Designing a minibinder against a bacterial acyl-CoA thioesterase

The target is a bacterial acyl-CoA thioesterase, an enzyme of the kind that hydrolyzes the thioester bond between an acyl group and coenzyme A.

Target sequence: MTEMVLPPDTNHHGTVFGGRVLQWIDIAGAISARRHSKSKVVTASIDDMHFLIPIGLGDTVVIRASVNYTHRTSMEVGVRIEREPPTCDSREHAATAYLTFVAIDDEGRPMDIPPVRPETDEEKRRYRDAETRRTFRLQRRRLLKERRG

The site spans a strand and loop presenting M49, F51, I53 and P54, a helix running from G18 to D26, and a strand through A44 and I46. Alongside lie a loop around R109 and a basic helix bearing R137, R140, R141, K145 and R148. The 70-residue binder meets this surface with two helices and their connecting loop.

Starting binder sequence: NEAILEQYIDLEDVVKQRIAQVRRQLKKAKEDDDADEDKIEILEDILASLEAFLDDVEERIEELREELSQ

Predicted complex (target, then binder):
Amino acid sequence: MTEMVLPPDTNHHGTVFGGRVLQWIDIAGAISARRHSKSKVVTASIDDMHFLIPIGLGDTVVIRASVNYTHRTSMEVGVRIEREPPTCDSREHAATAYLTFVAIDDEGRPMDIPPVRPETDEEKRRYRDAETRRTFRLQRRRLLKERRG
Amino acid sequence: NEAILEQYIDLEDVVKQRIAQVRRQLKKAKEDDDADEDKIEILEDILASLEAFLDDVEERIEELREELSQ
């Protein structure tokens, strides 16, 4: 997914709004998730999100999303954003996020999805890392429910 | 870096708005006489996850404010 940074995307200093970056990440992630599950999806969590360098007016952003991990009805999508300045063909890693999507049917109920099959060493590493993030997410969700409780 | 901090501050606002939206969806789902327990559970999980993410964003904002004040 490729976008150009336009004036409405930026503050008065020409830096992109964080919410706009989230929108790109969510859209790219959802497209990747729908292609995998062949269903509607919902964003179940934003597991990690880091802004590394500012993205500016007139930059081209290249957004890459891939399904790293599946568990029954859910999948983790890793999203990477790179920026390309308007007058230079250099790419810089500008943001990273990991999101969890749940596949849903027409009635909005979770549905089982095909498992990912990691083949390369890099895909296997992404799978293991995603499994670890899921473990921490579930532990943290339990702790937050206890705080409310 | 002030530009990164501004990105996180805007993100904080957007996440708060999404939390409010999910809370409204959850309220409507619970009021339906034909309430679907599976839909309610996924909305509750989404809400908990968004609240966890908001905590992370607010922590990052505080860290950045400390760095900029030094």

All the structures and binding outcomes here are computed, and none has been measured. Replacements are always in the binder, and each candidate is built on and compared with the baseline, the best design up to that point.

1. What L11Y+I46Q+S49L does to predicted binding is reduce it sharply. In the baseline, binder L11 rests against target L22, M49 and F51, while binder I46 and S49 contact target A44 and S45, respectively. The candidate cannot be placed on the target with confidence, so there are no new contacts to interpret and no way to single out a cause.

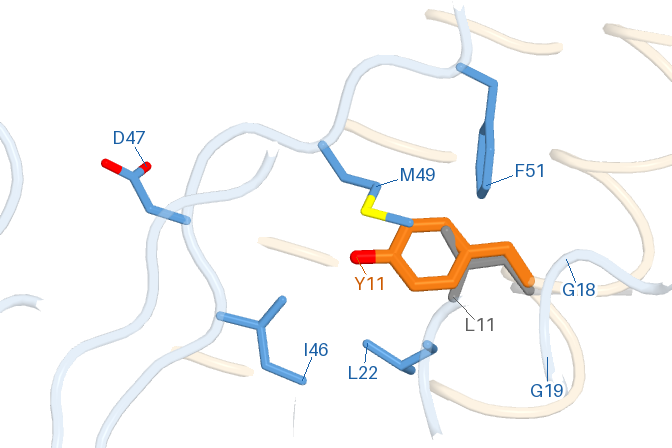
L11Y beside target L22, M49 and F51, with the old side chain in gray, the new one in orange and target residues in blue. Throughout, dashed lines are the polar contacts of just the one model drawn; the text counts only contacts that most of the models share.

2. L11A+D45N+I46M weakens predicted affinity. Alanine at binder position 11 still touches target F51 but no longer reaches L22 or M49. Binder N45 keeps only a hydrogen bond to target K145 in place of the salt bridges to R141 and K145, and binder M46 just grazes the strand. Lost hydrophobic packing and lost charge pairing could each contribute.

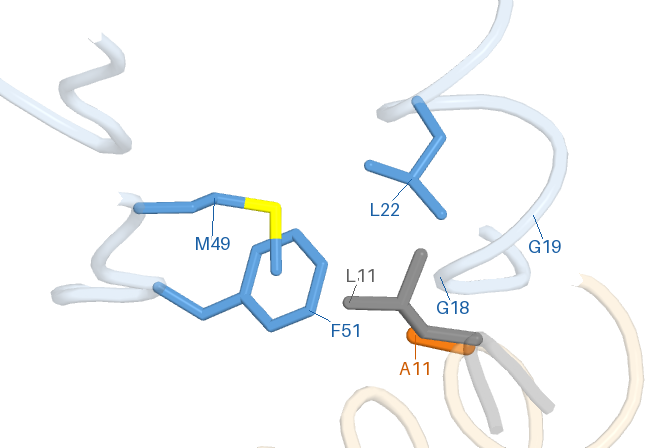
L11A with target L22, M49 and F51.

3. Bearing N1Y+V14A+D55F, the binder is expected to bind less strongly. Binder F55 picks up target L144, but Y1 finds no stable partner and A14 draws back from target G19. Nearby, binder D10 loses its hydrogen bonds to the backbone of target G18 and G19. The new aromatic contact apparently does not make up for a looser first helix.

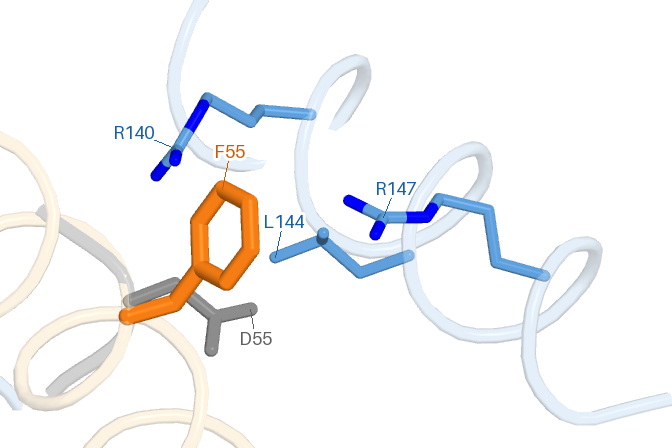
D55F with target R140, L144 and R147.

4. I46T+E51M+D55P compromises modelled affinity. Binder T46 is only marginally in touch with target A44, and M51 gives up the salt bridge to target R148 without finding another partner. Binder position 55 had little contact to lose, but proline lacks the amide hydrogen a helix needs, so it may disturb the binder itself.

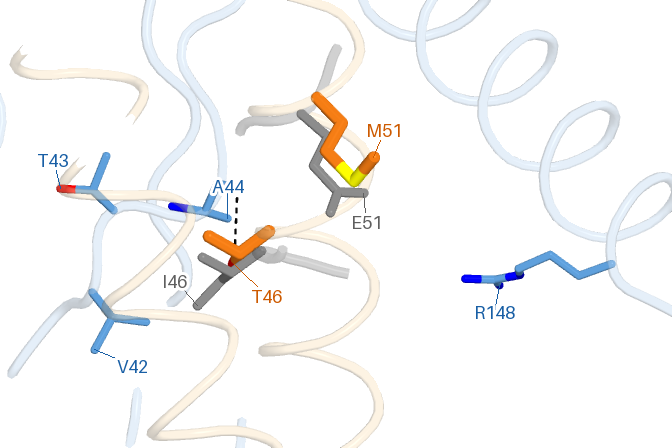
I46T and E51M with target T43, A44 and R148.

5. I4Y+I46M+E51N is predicted to underperform the baseline by a wide margin. Binder Y4 leaves target F51 for L52, hydrogen bonding to its backbone while staying against I53 and P54. Binder M46 retains target A44, but N51 loses R148, and binder K39 lets go of target E107 and G108. These losses suggest a poorer fit, though they do not fully explain so large a drop.

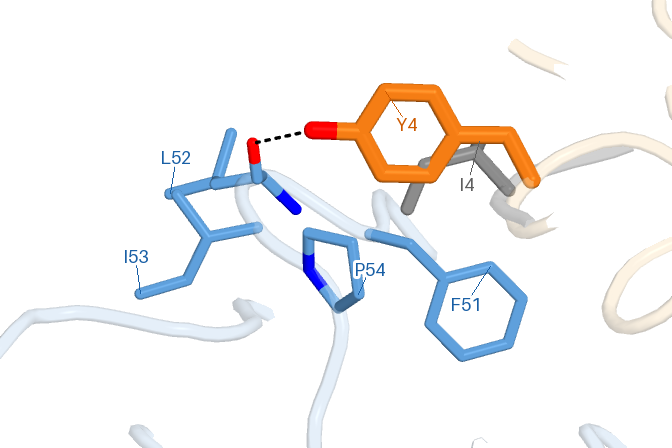
I4Y with target F51, L52, I53 and P54.

6. With Q7P+D10L+D55E, the computed interaction loses a great deal of strength. No reliable bound structure emerges. In the baseline, binder Q7 lies against target T15 and F51, and binder D10 hydrogen bonds to the backbone of target G18 and G19. Proline could distort the first helix, and a leucine side chain cannot form those bonds, but both explanations are inferences.

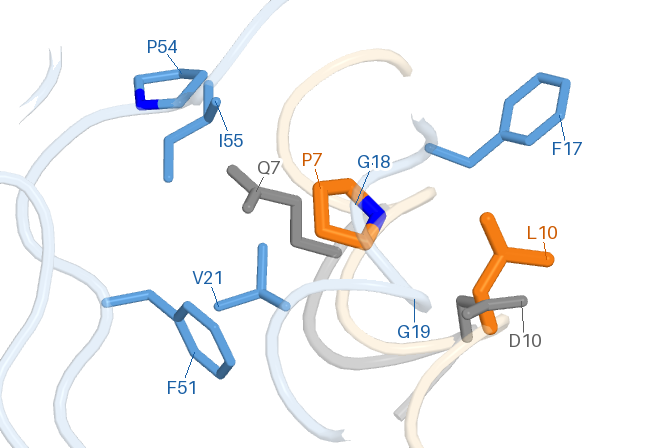
Q7P and D10L with target F17, G18, G19 and F51.

7. The predicted effect of L50F is to improve binding. Binder L50 hardly reached target I46, whereas phenylalanine packs against it, probably filling space left open over the strand. Binder K39 loses its contacts with target E107 and G108, which suggests they are dispensable. The gain belongs to this single replacement, and F50 enters the baseline.

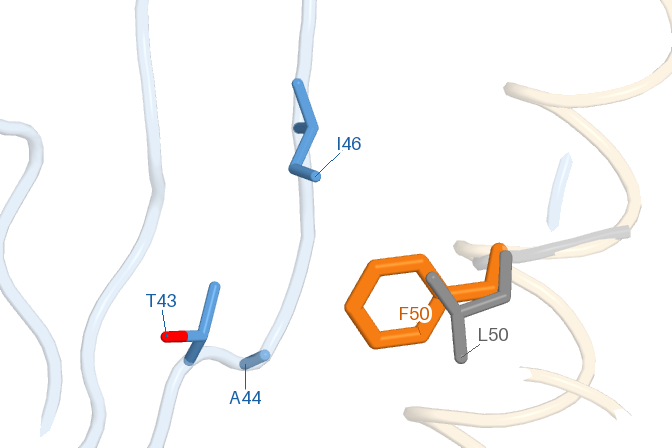
L50F with target T43, A44 and I46.

8. I4G+D10Q+A52I lowers predicted affinity. Glycine at binder position 4 abandons target F51, I53 and P54, and the neighbors suffer too: binder A3 loses target P54, and binder Y8 its hydrogen bond to target F51. Binder Q10 still bonds to target G18 but not G19. Binder I52 spreads over target R140, R141 and L144 but loses the backbone bond to R140. The emptied hydrophobic patch is a likely contributor.

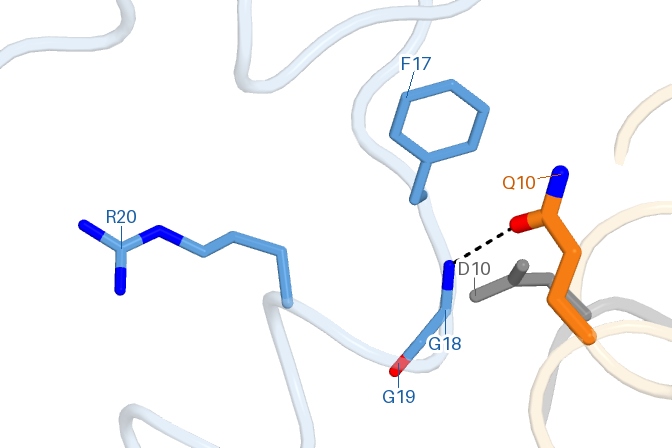
D10Q with target F17, G18 and G19.

9. Carrying Y8V+D45Q+S49A, the binder holds the target less tightly in the model. Binder V8 still touches target F51 but has no hydroxyl to offer its backbone. Binder Q45 forfeits the salt bridges to target R141 and K145, while A49 contacts target S45 much as serine did. The lost polar interactions are the most evident cost.

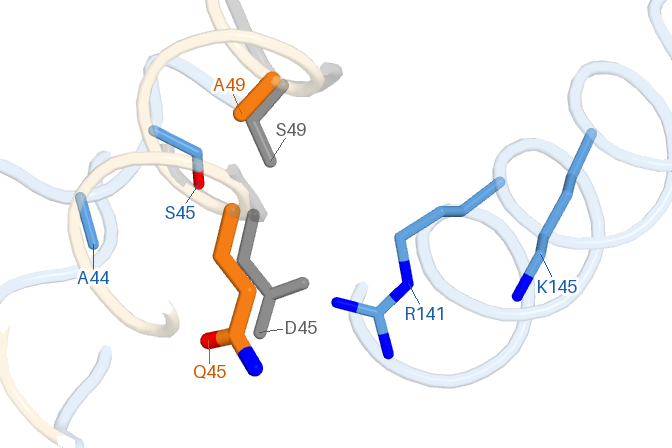
S49A and D45Q with target A44, S45, R141 and K145.

10. Q7M+E12R+S49D boosts predicted affinity. Binder D49 stays against target S45 and adds salt bridges to R137 and R141, a natural use of a carboxylate beside this basic helix. Binder M7 keeps target T15 and F51 but sheds glutamine's hydrogen bond to the V16 backbone, and position 12 has no lasting contact before or after. The new charge pairing is the likeliest benefit, though it is not isolated. All three replacements are carried forward.

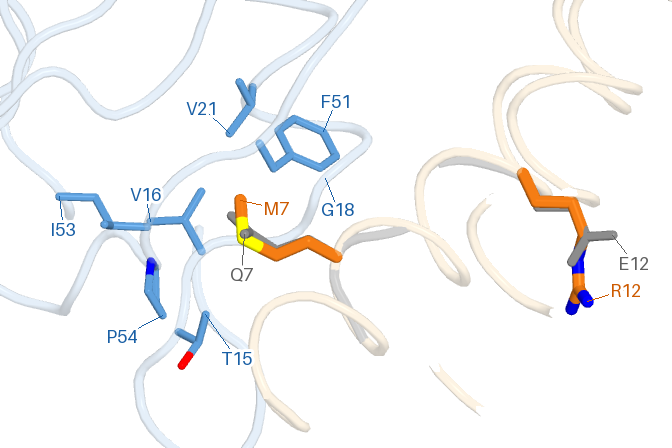
Q7M and E12R with target T15, V16 and F51.

11. I46R roughly matches the baseline in predicted binding. Binder R46 preserves the contact with target A44 and adds a hydrogen bond to the T43 backbone, while binder A52 loses its packing on target R140. Position 46 therefore seems not to require isoleucine, a reason for caution in blaming it for earlier losses. The baseline keeps I46.

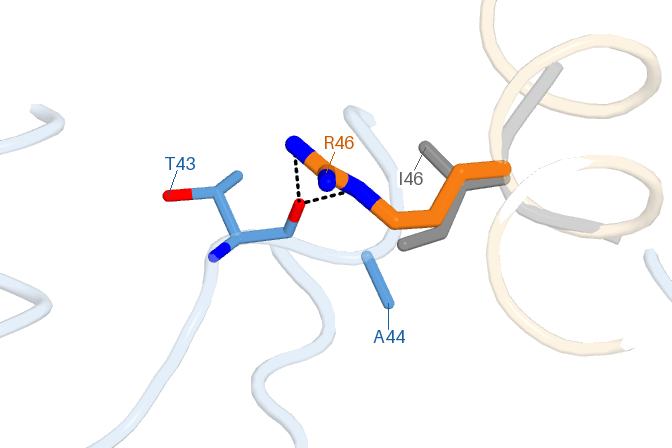
I46R with target T43 and A44.

12. With K39V+I42L+A48L, the modelled interaction gains strength. Binder V39 settles against target G108 and R109, where lysine only brushed the loop, and binder L42 contacts target V102 as well as P110. Binder L48 extends from target K145 to R141, L144 and R148. Arginine and lysine have long aliphatic stems, so a leucine can plausibly nestle among them. The three share the credit and join the baseline.

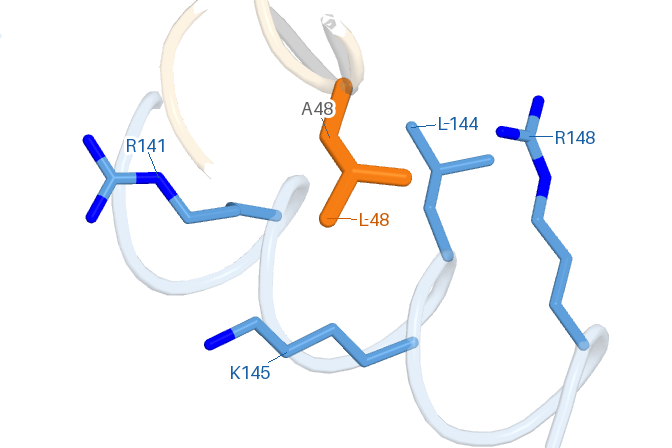
A48L with target R141, L144, K145 and R148.

13. E6M+D10S+A52L does essentially nothing to predicted binding. Binder M6 loses the hydrogen bond to target N11, but S10 bonds to the backbone of target G18 and G19, so a small hydroxyl can apparently stand in for the carboxylate. Binder L52 reaches target R141 and L144 but loses the backbone bond to R140, and binder L48 slips off target R148. Gains and losses may cancel, and the baseline stands.

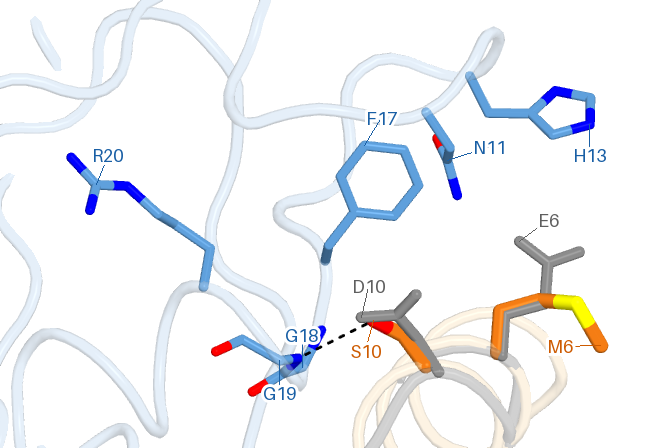
D10S and E6M with target N11, F17, G18 and G19.

14. D36S+D45N+A52L leaves computed affinity about where it is. Binder S36 and N45 still touch target R109 and R141, respectively, but their salt bridges are gone. Binder L52 again broadens its packing while L48 loses target R148. Either these charge pairs matter only modestly in this baseline, or the leucine compensates for them. Nothing is carried forward.

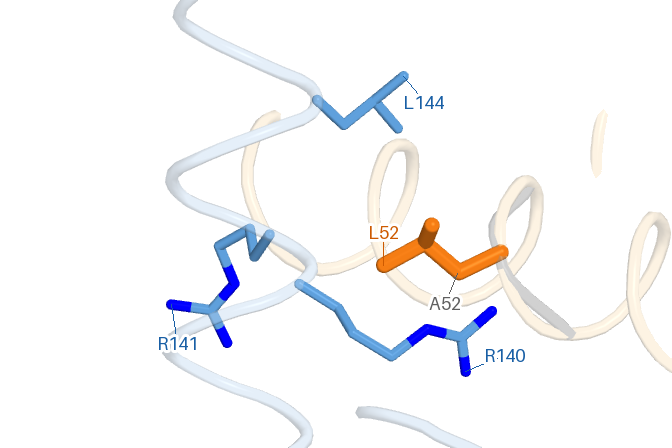
A52L with target R140, R141 and L144.

15. Bearing A3E, the binder is expected to bind with much the same strength. Binder E3 keeps target P54 and adds a hydrogen bond to T15, while binder F50 picks up target S45. A hydrogen bond near the end of a helix probably competes with water and yields little. The baseline retains A3.

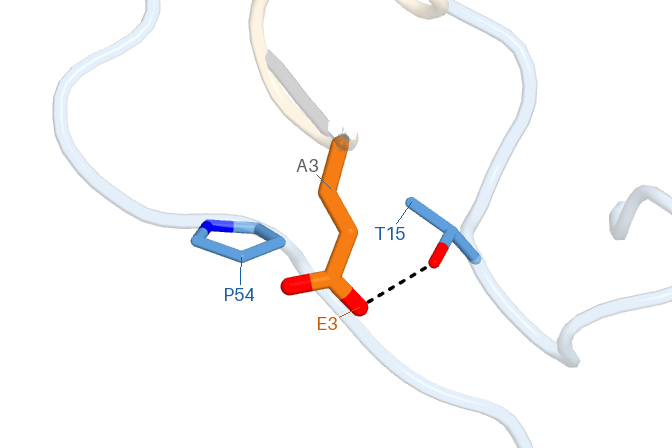
A3E with target T15 and P54.

16. I4M+V39F+L42V reduces predicted affinity. Binder M4 keeps the isoleucine's partners and adds target L52. At the other end of the site, however, binder F39 scarcely meets target G108, and V42 loses target V102 and only skims P110. Binder D36 also stops packing against target R109. The contacts point to a poorer fit at that loop, with one side chain perhaps too bulky and the other too short.

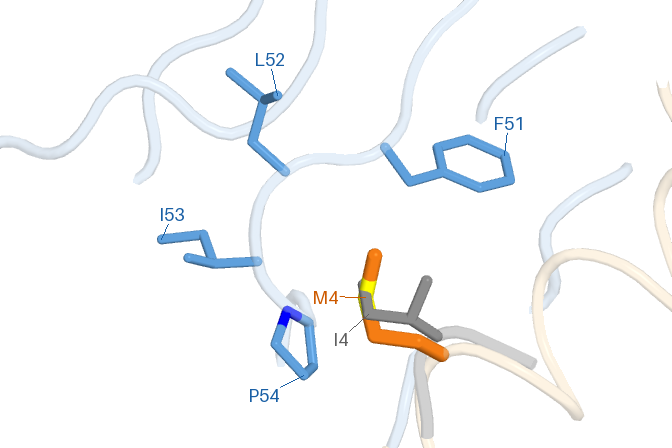
I4M with target F51, L52, I53 and P54.

17. M7K+Y8Q+D45Q falls below the baseline in the prediction. Binder K7 exchanges target T15 for G18 and a hydrogen bond to the V16 backbone. Binder Q8 touches target F51 without bonding to its backbone, and Q45 loses the salt bridges to target R141 and K145. Since a candidate lacking those bridges held level in 14, the changes at binder positions 7 and 8 are plausible contributors.

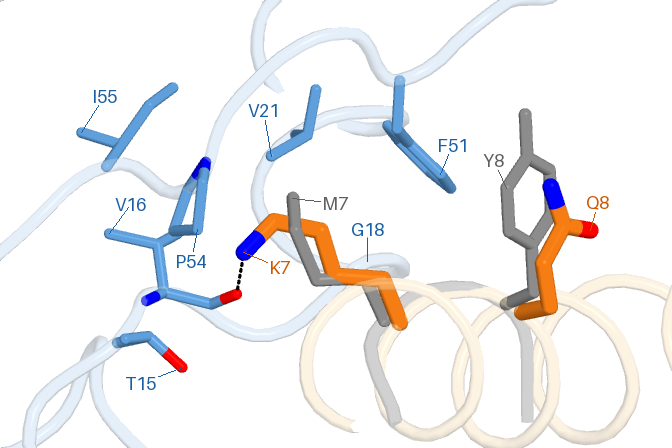
M7K and Y8Q with target T15, V16, G18 and F51.

18. With V39E+L42A+E51K, the predicted interaction loses strength. None of the new side chains keeps a stable contact. Binder E39 and A42 release target G108, R109, V102 and P110, while binder K51 puts a positive charge where glutamate paired with target R148. Binder L48 loses R148 too. The second helix appears to loosen at both the loop and the basic helix.

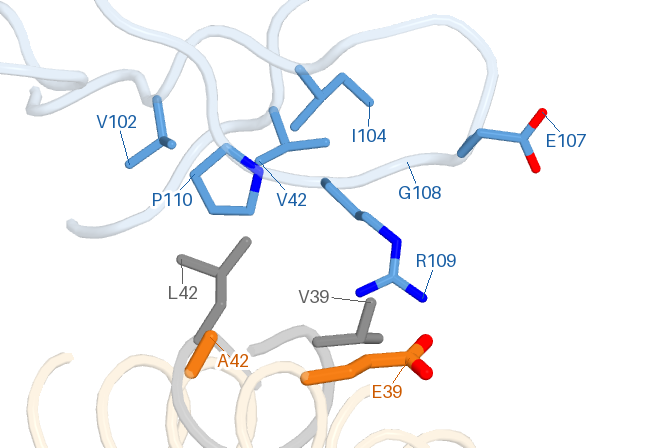
L42A and V39E with target V102, G108, R109 and P110.

19. L11F+V14E+L48I makes little difference to predicted binding. Binder F11 keeps target L22, M49 and F51 and adds G18 and I46, so this pocket seems able to take a ring. Binder E14 hydrogen bonds to target Q23. In exchange, binder I48 misses target R148, and the hydrogen bonds from binder D10 to target G19 and binder A52 to target R140 disappear. The baseline is unchanged.

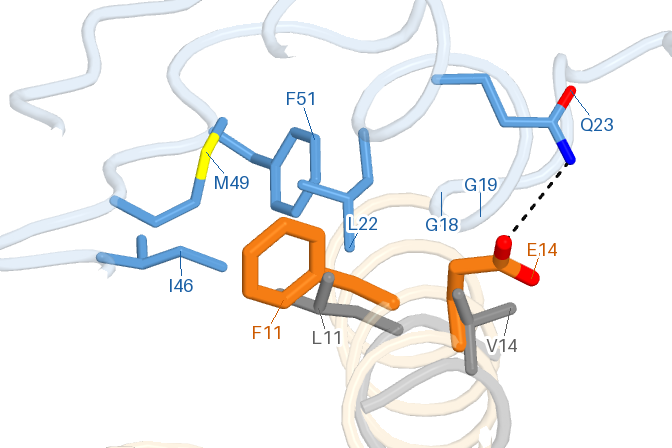
L11F and V14E with target L22, Q23, M49 and F51.

The best design is candidate 12, which carries Q7M+E12R+K39V+I42L+A48L+S49D+L50F. It is predicted to bind far better than the start, with a confidently modelled interface.

Final binder sequence: NEAILEMYIDLRDVVKQRIAQVRRQLKKAKEDDDADEDVIELLEDILLDFEAFLDDVEERIEELREELSQ

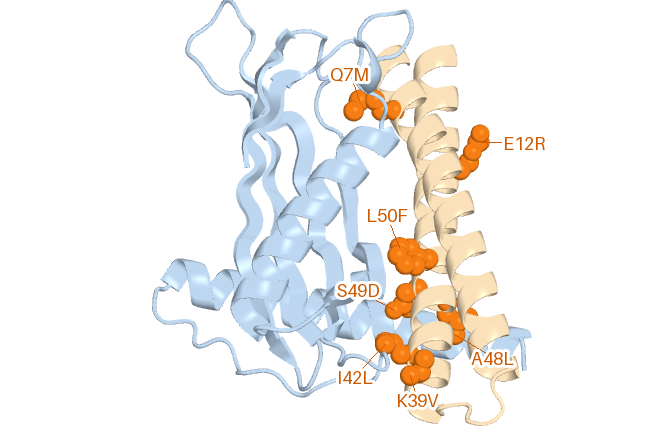
The whole final complex, with the target in pale blue, the binder in pale orange and side chains that differ from the start as orange spheres.

On the binder's first helix, the predictions favor a hydrophobic cluster around target F51: I4, M7, Y8 and leucine or phenylalanine at 11, with Y8 also bonding to the target backbone. Binder position 10 suits a short polar side chain, aspartate or serine, facing target G18 and G19. Binder R18 pairs with target D26, though it was never varied.

On the second helix, they favor phenylalanine at 50 against target I46, the only gain traced to a single replacement. Medium-sized aliphatic residues suit binder positions 39 and 42 at the loop around target R109, and 48 against the basic helix. That helix also appears to want acidic partners, notably binder D49 and E51, while the case for D45 is less firm. Binder positions 3, 46 and 52 show some tolerance.

The predictions discourage proline within the helices, shrinking binder positions 4, 11 or 42, replacing Y8, and removing the negative charge at 51. These cautions come from combined replacements, so they are inferences. Extra contacts alone often bring no predicted gain, and the favored side chains fill an open space or pair a charge while leaving the main packing intact.